Designing a minibinder against a DUF3067 family protein

The target, a DUF3067 family protein from Trebouxiophyceae, poses a problem of mixed chemistry. Its binding site combines a strand that offers backbone hydrogen bonds with helices on which acidic side chains lie among small and aromatic ones. A binder must cover the nonpolar surface without stranding polar groups away from water. Every structure and every verdict on binding below comes from computation, not measurement.

Target sequence: MEKARLRLSRTFETPSISGQELRDLIVEKWGRSYDTRLHKRGQRMYLQIMWKFLEQRSFHLNENEYQAQLDAVAEYLTLWRVGPTVRAAIRSAPPRGPGYTGGGGARAVSIPLDVQVDGARSGEWDSF

Starting binder, 63 residues: MEYILFPISRRGNYLYPRRPSPREVREIKRRGVRRRYSNATAYLYRDSRGNIYILIPRRRRRR

Modelled complex:
Amino acid sequence: MEKARLRLSRTFETPSISGQELRDLIVEKWGRSYDTRLHKRGQRMYLQIMWKFLEQRSFHLNENEYQAQLDAVAEYLTLWRVGPTVRAAIRSAPPRGPGYTGGGGARAVSIPLDVQVDGARSGEWDSF
Amino acid sequence: MEYILFPISRRGNYLYPRRPSPREVREIKRRGVRRRYSNATAYLYRDSRGNIYILIPRRRRRR
């Protein structure tokens, strides 16, 4: 038990985040393997936790495809050095997760990513 | 081999996986970044508008 808490403490210091860690954070916080997307709006990038989830019968990806998506998303989060931002944002988020709002609408949980663009790194995130 | 194509970065509405054309598969394999995810070879592809997709095999169960 103490080692698990210490291990979590150390992950706050690393800029990298794996797809498995991202999944674990989402499931620990909201109880389901929610879908994700990277969403660009104007000059801002967001990680969105979407309202559909792997465990629902109608989900559009199988387990392997879902995990591959998370691995790819996590690679971008790591490239952008926003792993600590995402960890903190998920852990501090309200307990109410993504969901349907009634009337056919839905709500994602949106995490703004302060993607740092500098001259040496702006081309790297475009090369994927 | 059968593939699915789905976005991981997009600007608009929620988008579902779709079956790419053979031309799209060839283009994505040529231009994309090859990755090994969850025991599959996948391709990350960025289009000219900056949207990011993943192309990954999806085995057909039956004809």

Each design alters the best design so far, and every change refers to a binder position.

1. I52E, in the binder's fourth strand, causes a large predicted loss of binding. Ile52 rests against the target's Tyr76, whereas the glutamate variant has no reliable modelled pose. A charge is probably costly to bury against this aromatic ring, and Ile52 stays.

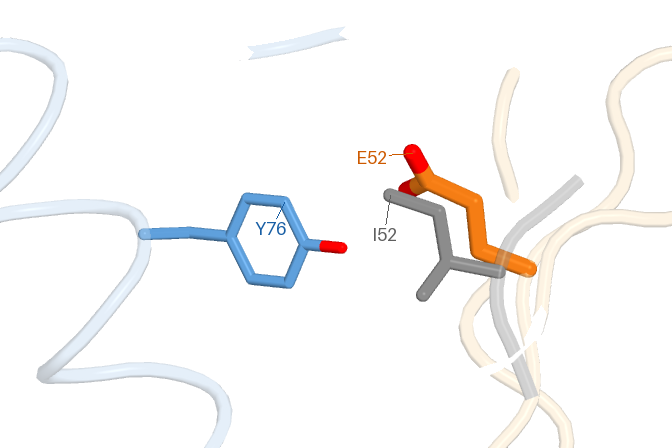
I52E near the target's Tyr76, with the variant overlaid on the earlier pose; in close-ups, old side chains are gray, new ones orange and target residues blue. Here and below, any dashes link polar atoms that lie close in one sampled model; a bond that most other predictions lack is treated as absent in the text.

2. A40M, in the third strand, is expected to enhance affinity. Ala40 makes no consistent contact, but methionine reaches Asn64 on a target helix. Its long, flexible side chain plausibly covers surface that a methyl group cannot. This becomes the best design so far.

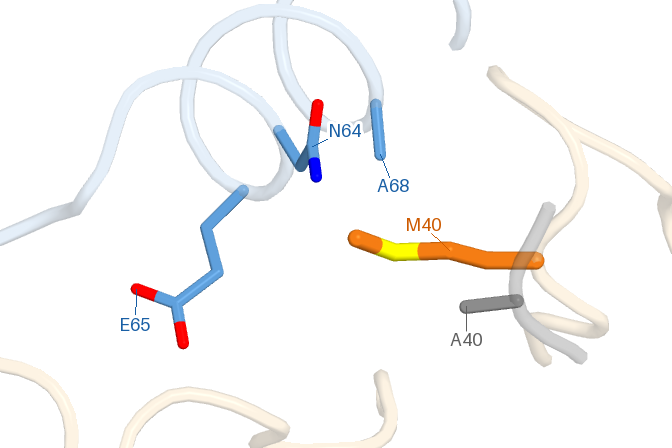
A40M beside the target's Asn64, Glu65 and Ala68.

3. With S9I, in the first strand, predicted binding is essentially unchanged. Serine touches only the target's Leu38; isoleucine adds Met45, Tyr76, Trp80 and Phe128, and binder Arg10 gains backbone pairing with target Lys40. However, binder Ile4 leaves target Glu65, and binder Arg46 loses its salt bridge to Asp126. These effects may cancel, and the change is not adopted.

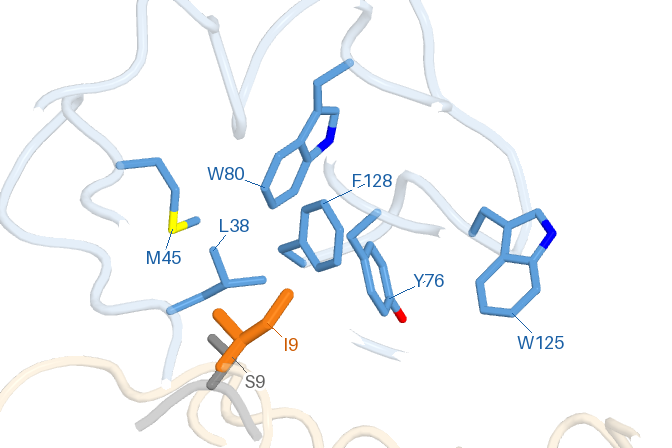
S9I among the target's Leu38, Met45, Tyr76, Trp80, Trp125 and Phe128.

4. P17M, in a loop, makes little difference to predicted binding. Proline lies against the target's His60 and Leu61, while methionine keeps only His60, and binder Arg46 loses its salt bridge. The proline ring appears dispensable, but its replacement offers no advantage, so Pro17 remains.

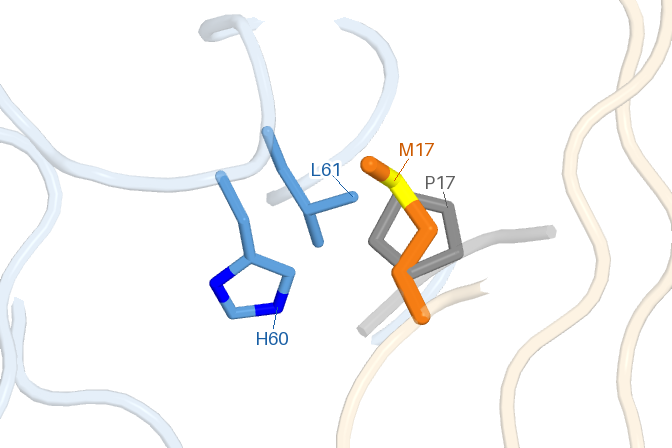
P17M next to the target's His60 and Leu61.

5. Predicted binding is greatly reduced by I56N, in the fourth strand. Ile56 packs against the target's Glu65, and with asparagine the complex cannot be modelled with confidence. A small polar amide probably supplies neither the packing nor the strand preference of isoleucine, which is retained.

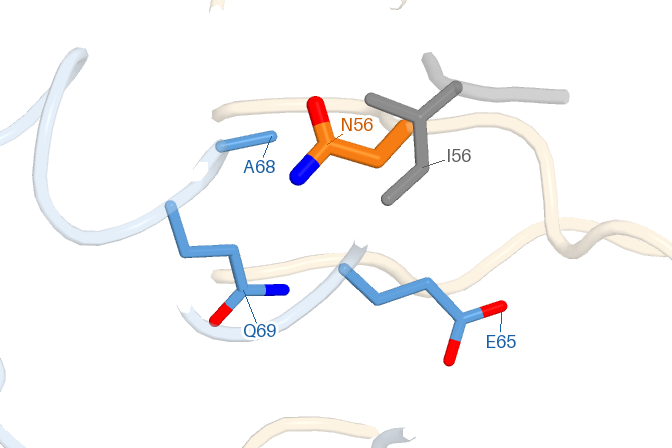
I56N beside the target's Glu65, Ala68 and Gln69.

6. G12K and I54W together are expected to reduce affinity sharply. Loop residue Gly12 grazes the target's Arg37 and His39, and Ile54, in the fourth strand, lightly meets target Ala68, Gln69 and Ala72. The variant has no dependable pose. Lysine might be repelled by Arg37, or tryptophan might crowd the helix, but their effects cannot be separated. Both are discarded.

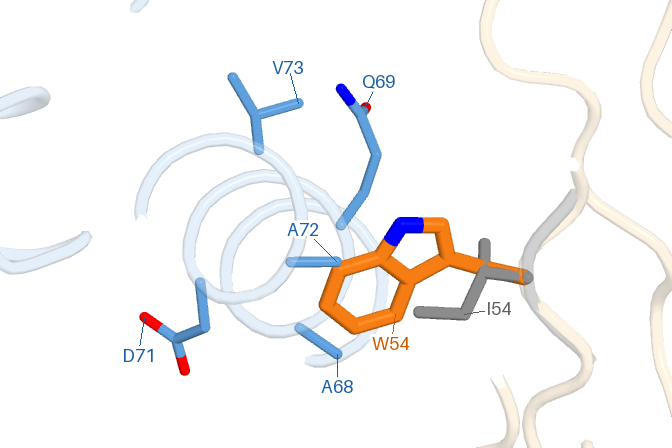
I54W, overlaid on the earlier pose, near the target's Ala68, Gln69, Asp71, Ala72 and Val73.

7. The loop changes R11S and N13P give a predicted gain. Arg11 only skims the target's His39 and Lys40, whereas serine hydrogen-bonds to the Lys40 backbone. Position 13 has slight contact with target Arg37 before and after, and binder Tyr37 gains packing against Glu75. Removing a positive charge near basic residues could help, as could stiffening the loop with proline; neither is tested alone. The pair joins A40M in the best design so far.

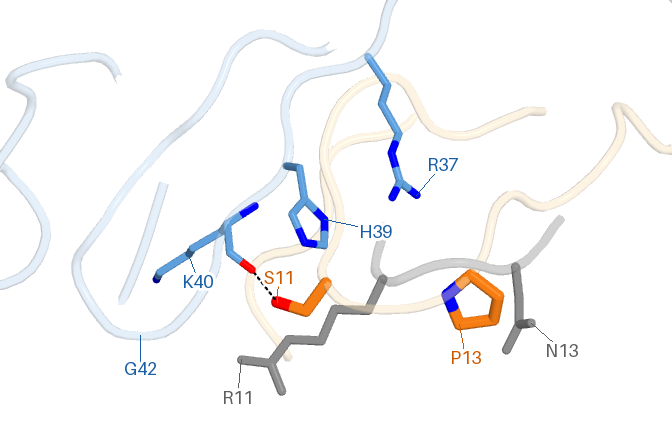
R11S and N13P near the target's Arg37, His39, Lys40 and Gly42.

8. A large predicted loss follows L44F and R46F, both in the third strand. Leu44 touches the target's Tyr76, and phenylalanine adds Ala72. Arg46, here against target Phe128, gives way to a ring that also meets Tyr76 and Trp125. Binder Ser38 loses contact with Gln67. The added packing does not explain the result, although two rings may be hard to accommodate or the arginine's charge may matter. Neither change is kept.

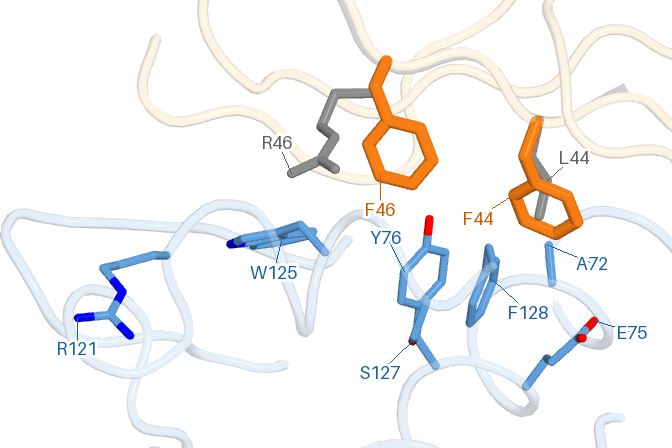
L44F and R46F with the target's Ala72, Glu75, Tyr76, Trp125 and Phe128.

9. R10G, in the first strand, leaves predicted binding about the same. Arg10 uses its backbone to hydrogen-bond with the target's Leu38 and His39. Glycine preserves these bonds and adds one to target Lys40, although binder Ser11 loses its own. This position seems to work through its main chain, and the best design so far keeps arginine.

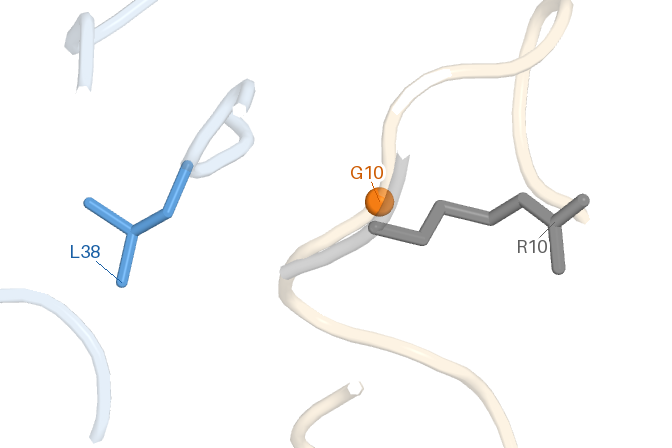
R10G beside the target's Leu38.

10. P17R is expected to reduce affinity. Arginine retains proline's packing on the target's His60 and adds hydrogen bonds to it, but binder Tyr14 loses its packing on His60, and binder Leu44 moves from Tyr76 to Phe128. Since methionine is tolerated here, the cost may come from arginine's charge or reach rather than the loss of proline. Pro17 stays.

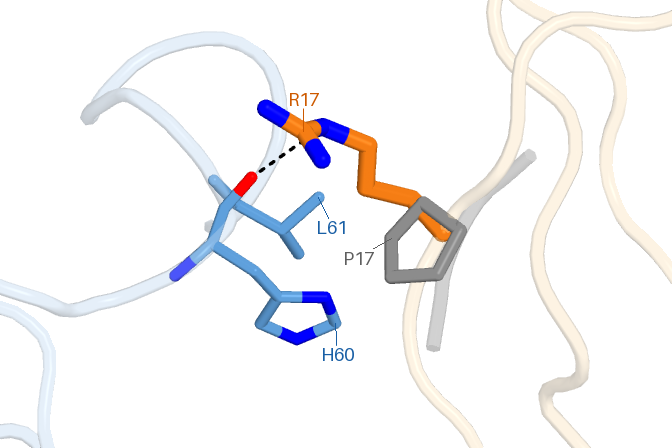
P17R beside the target's His60 and Leu61.

11. For I8Q, in the first strand, predicted binding is reduced. Ile8 pairs its backbone with the target's Leu38 and packs against Ala72 and Tyr76. Glutamine instead touches and hydrogen-bonds to target Lys40 in a shifted pose, and binder Arg10 loses its bonds to Leu38 and His39. Isoleucine apparently helps hold the strands in register, and it is retained.

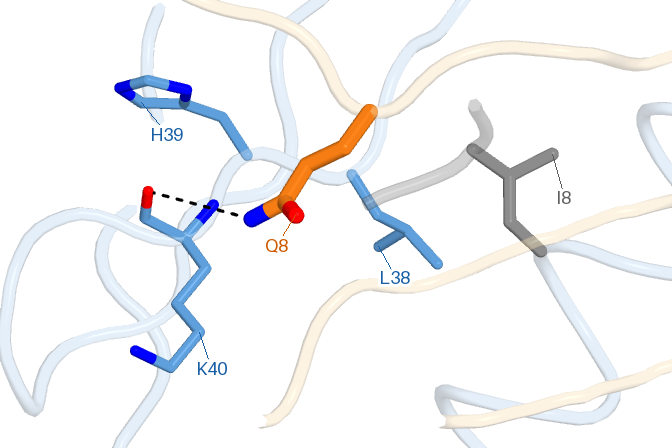
I8Q with the target's Leu38, His39 and Lys40, with the old binder overlaid on the new pose.

12. M40F brings a steep predicted loss. Met40 lies along the target's Asn64 and Glu65, but no credible pose emerges with phenylalanine. A broad, rigid ring may not fit where a flexible chain can, so the change is dropped.

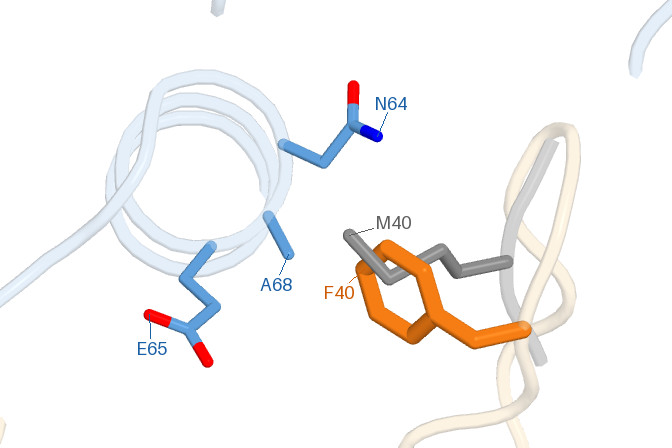
M40F by the target's Asn64, Glu65 and Ala68.

13. At the same position, M40P is expected to lower affinity. Proline keeps neither of methionine's contacts, and packing against the target's Glu75 passes from binder Tyr37 to Arg35. Like alanine, proline is probably too short to reach the helix. Met40 remains.

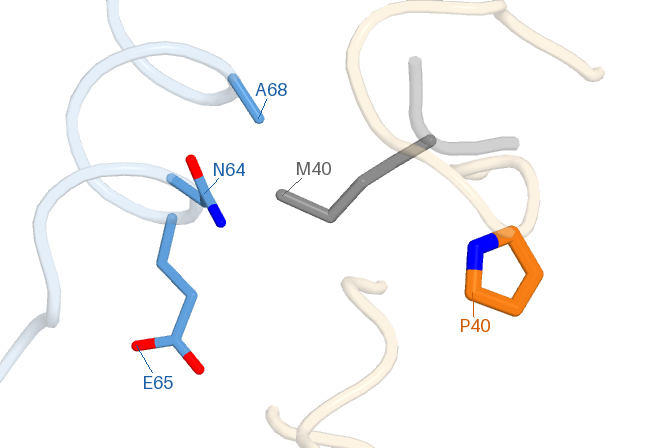
M40P by the target's Asn64, Glu65 and Ala68.

14. R62E, near the binder's C terminus, is neutral for predicted binding. Arginine has no stable partner, while glutamate hydrogen-bonds to the target's Asn62; binder Leu44 also exchanges Tyr76 for Phe128. A bond at an exposed tail may be worth little more than the bonds to water it replaces. The change is not carried forward.

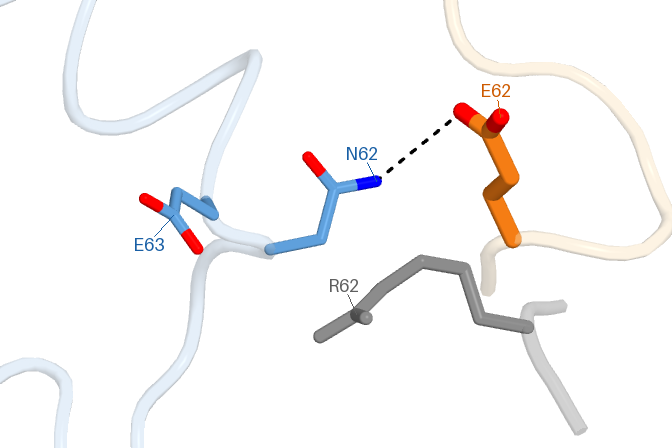
R62E near the target's Asn62 and Glu63.

15. S9I is now made alongside Ser11 and Pro13, and predicted binding is improved. Isoleucine extends serine's lone contact with the target's Leu38 to Lys40, Met45, Tyr76 and Trp80. Binder Ser11 trades its hydrogen bond to Lys40 for packing, and binder Tyr14 loses a bond to target Asp35 but packs on Arg37. Unlike in design 3, binder Ile4 keeps its contact with Glu65. The altered loop may allow the hydrophobic packing to pay off. This is the new best design so far.

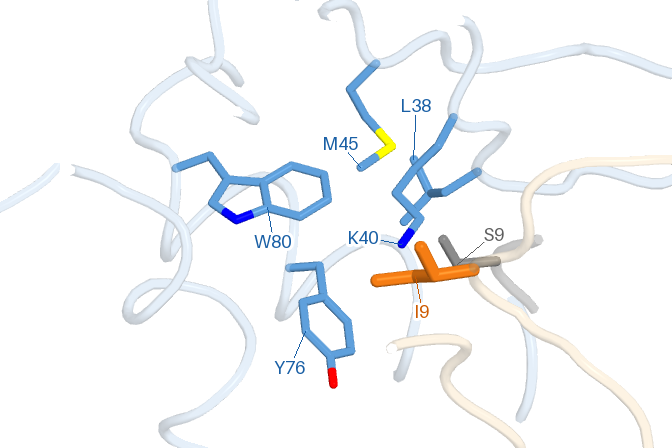
S9I among the target's Leu38, Lys40, Met45, Tyr76 and Trp80.

16. S11E produces no appreciable change in predicted binding. Both serine and glutamate pack against the target's Lys40, and no salt bridge appears despite the opposite charges. Serine's hydroxyl therefore seems inessential in this setting, but with nothing gained, Ser11 is kept.

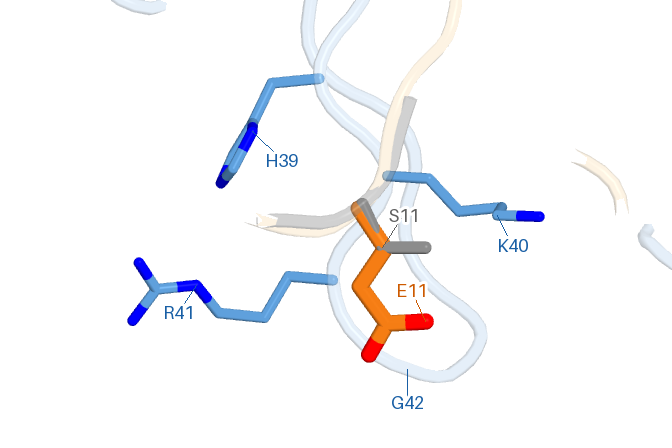
S11E near the target's His39, Lys40, Arg41 and Gly42.

17. Affinity is expected to fall greatly with I8M. Isoleucine's backbone pairing with the target's Leu38 and packing on Tyr76 give way to glancing contacts with target Arg37, Leu38 and Gln69. Binder Arg10 also loses its bond to His39, and binder Ser38 leaves Ala68. Taken with glutamine, this suggests that isoleucine's branched, strand-favoring shape matters as well as its hydrophobicity. The change is rejected.

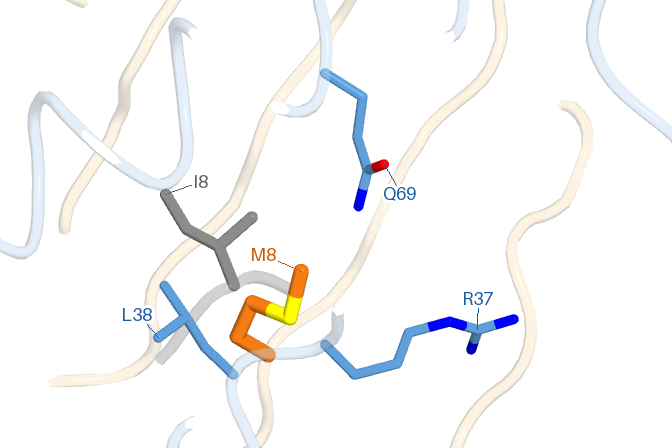
I8M with the target's Arg37, Leu38 and Gln69, with the old binder overlaid on the new pose.

Design 15 is the best overall. It carries S9I, R11S, N13P and A40M, has a confidently modelled interface, and is predicted to bind far better than the starting design.

Final sequence: MEYILFPIIRSGPYLYPRRPSPREVREIKRRGVRRRYSNMTAYLYRDSRGNIYILIPRRRRRR

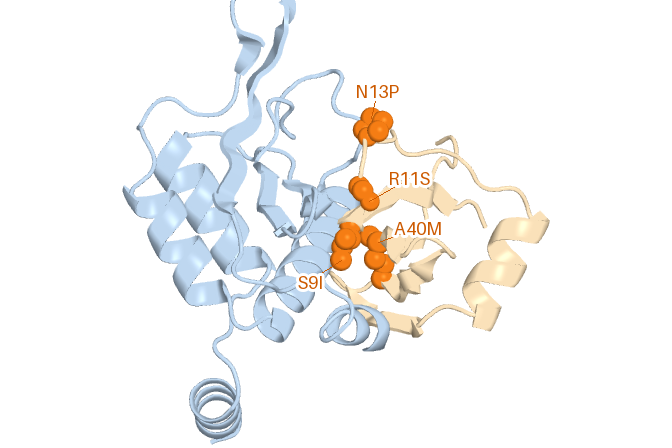
The final complex, with the target pale blue, the binder pale orange and side chains that differ from the start as orange spheres.

The predictions favor a binder whose first strand pairs, through positions 8 and 10, with the target's backbone from Leu38 to Lys40. Position 8 does best with isoleucine, while the side chain at 10 matters little. Isoleucine at 9 covers the hydrophobic patch of target Leu38, Met45, Tyr76 and Trp80, with a predicted benefit seen only once the neighboring loop carries Ser11 and Pro13.

Against the target's helices, the models favor isoleucine at binder positions 52 and 56 and a long, flexible methionine at 40. Binder Tyr37 lies across the helical surface, and Arg35, Arg46 and Arg58 form salt bridges with target Glu75, Asp126 and Glu65, although their individual worth is untested.

The changes to avoid, by these predictions, are polar replacements at 52 and 56, glutamine or methionine at 8, phenylalanine or proline at 40, arginine at 17, and the pairs G12K with I54W and L44F with R46F. Added contacts are most promising when the strand pairing and existing packing survive them.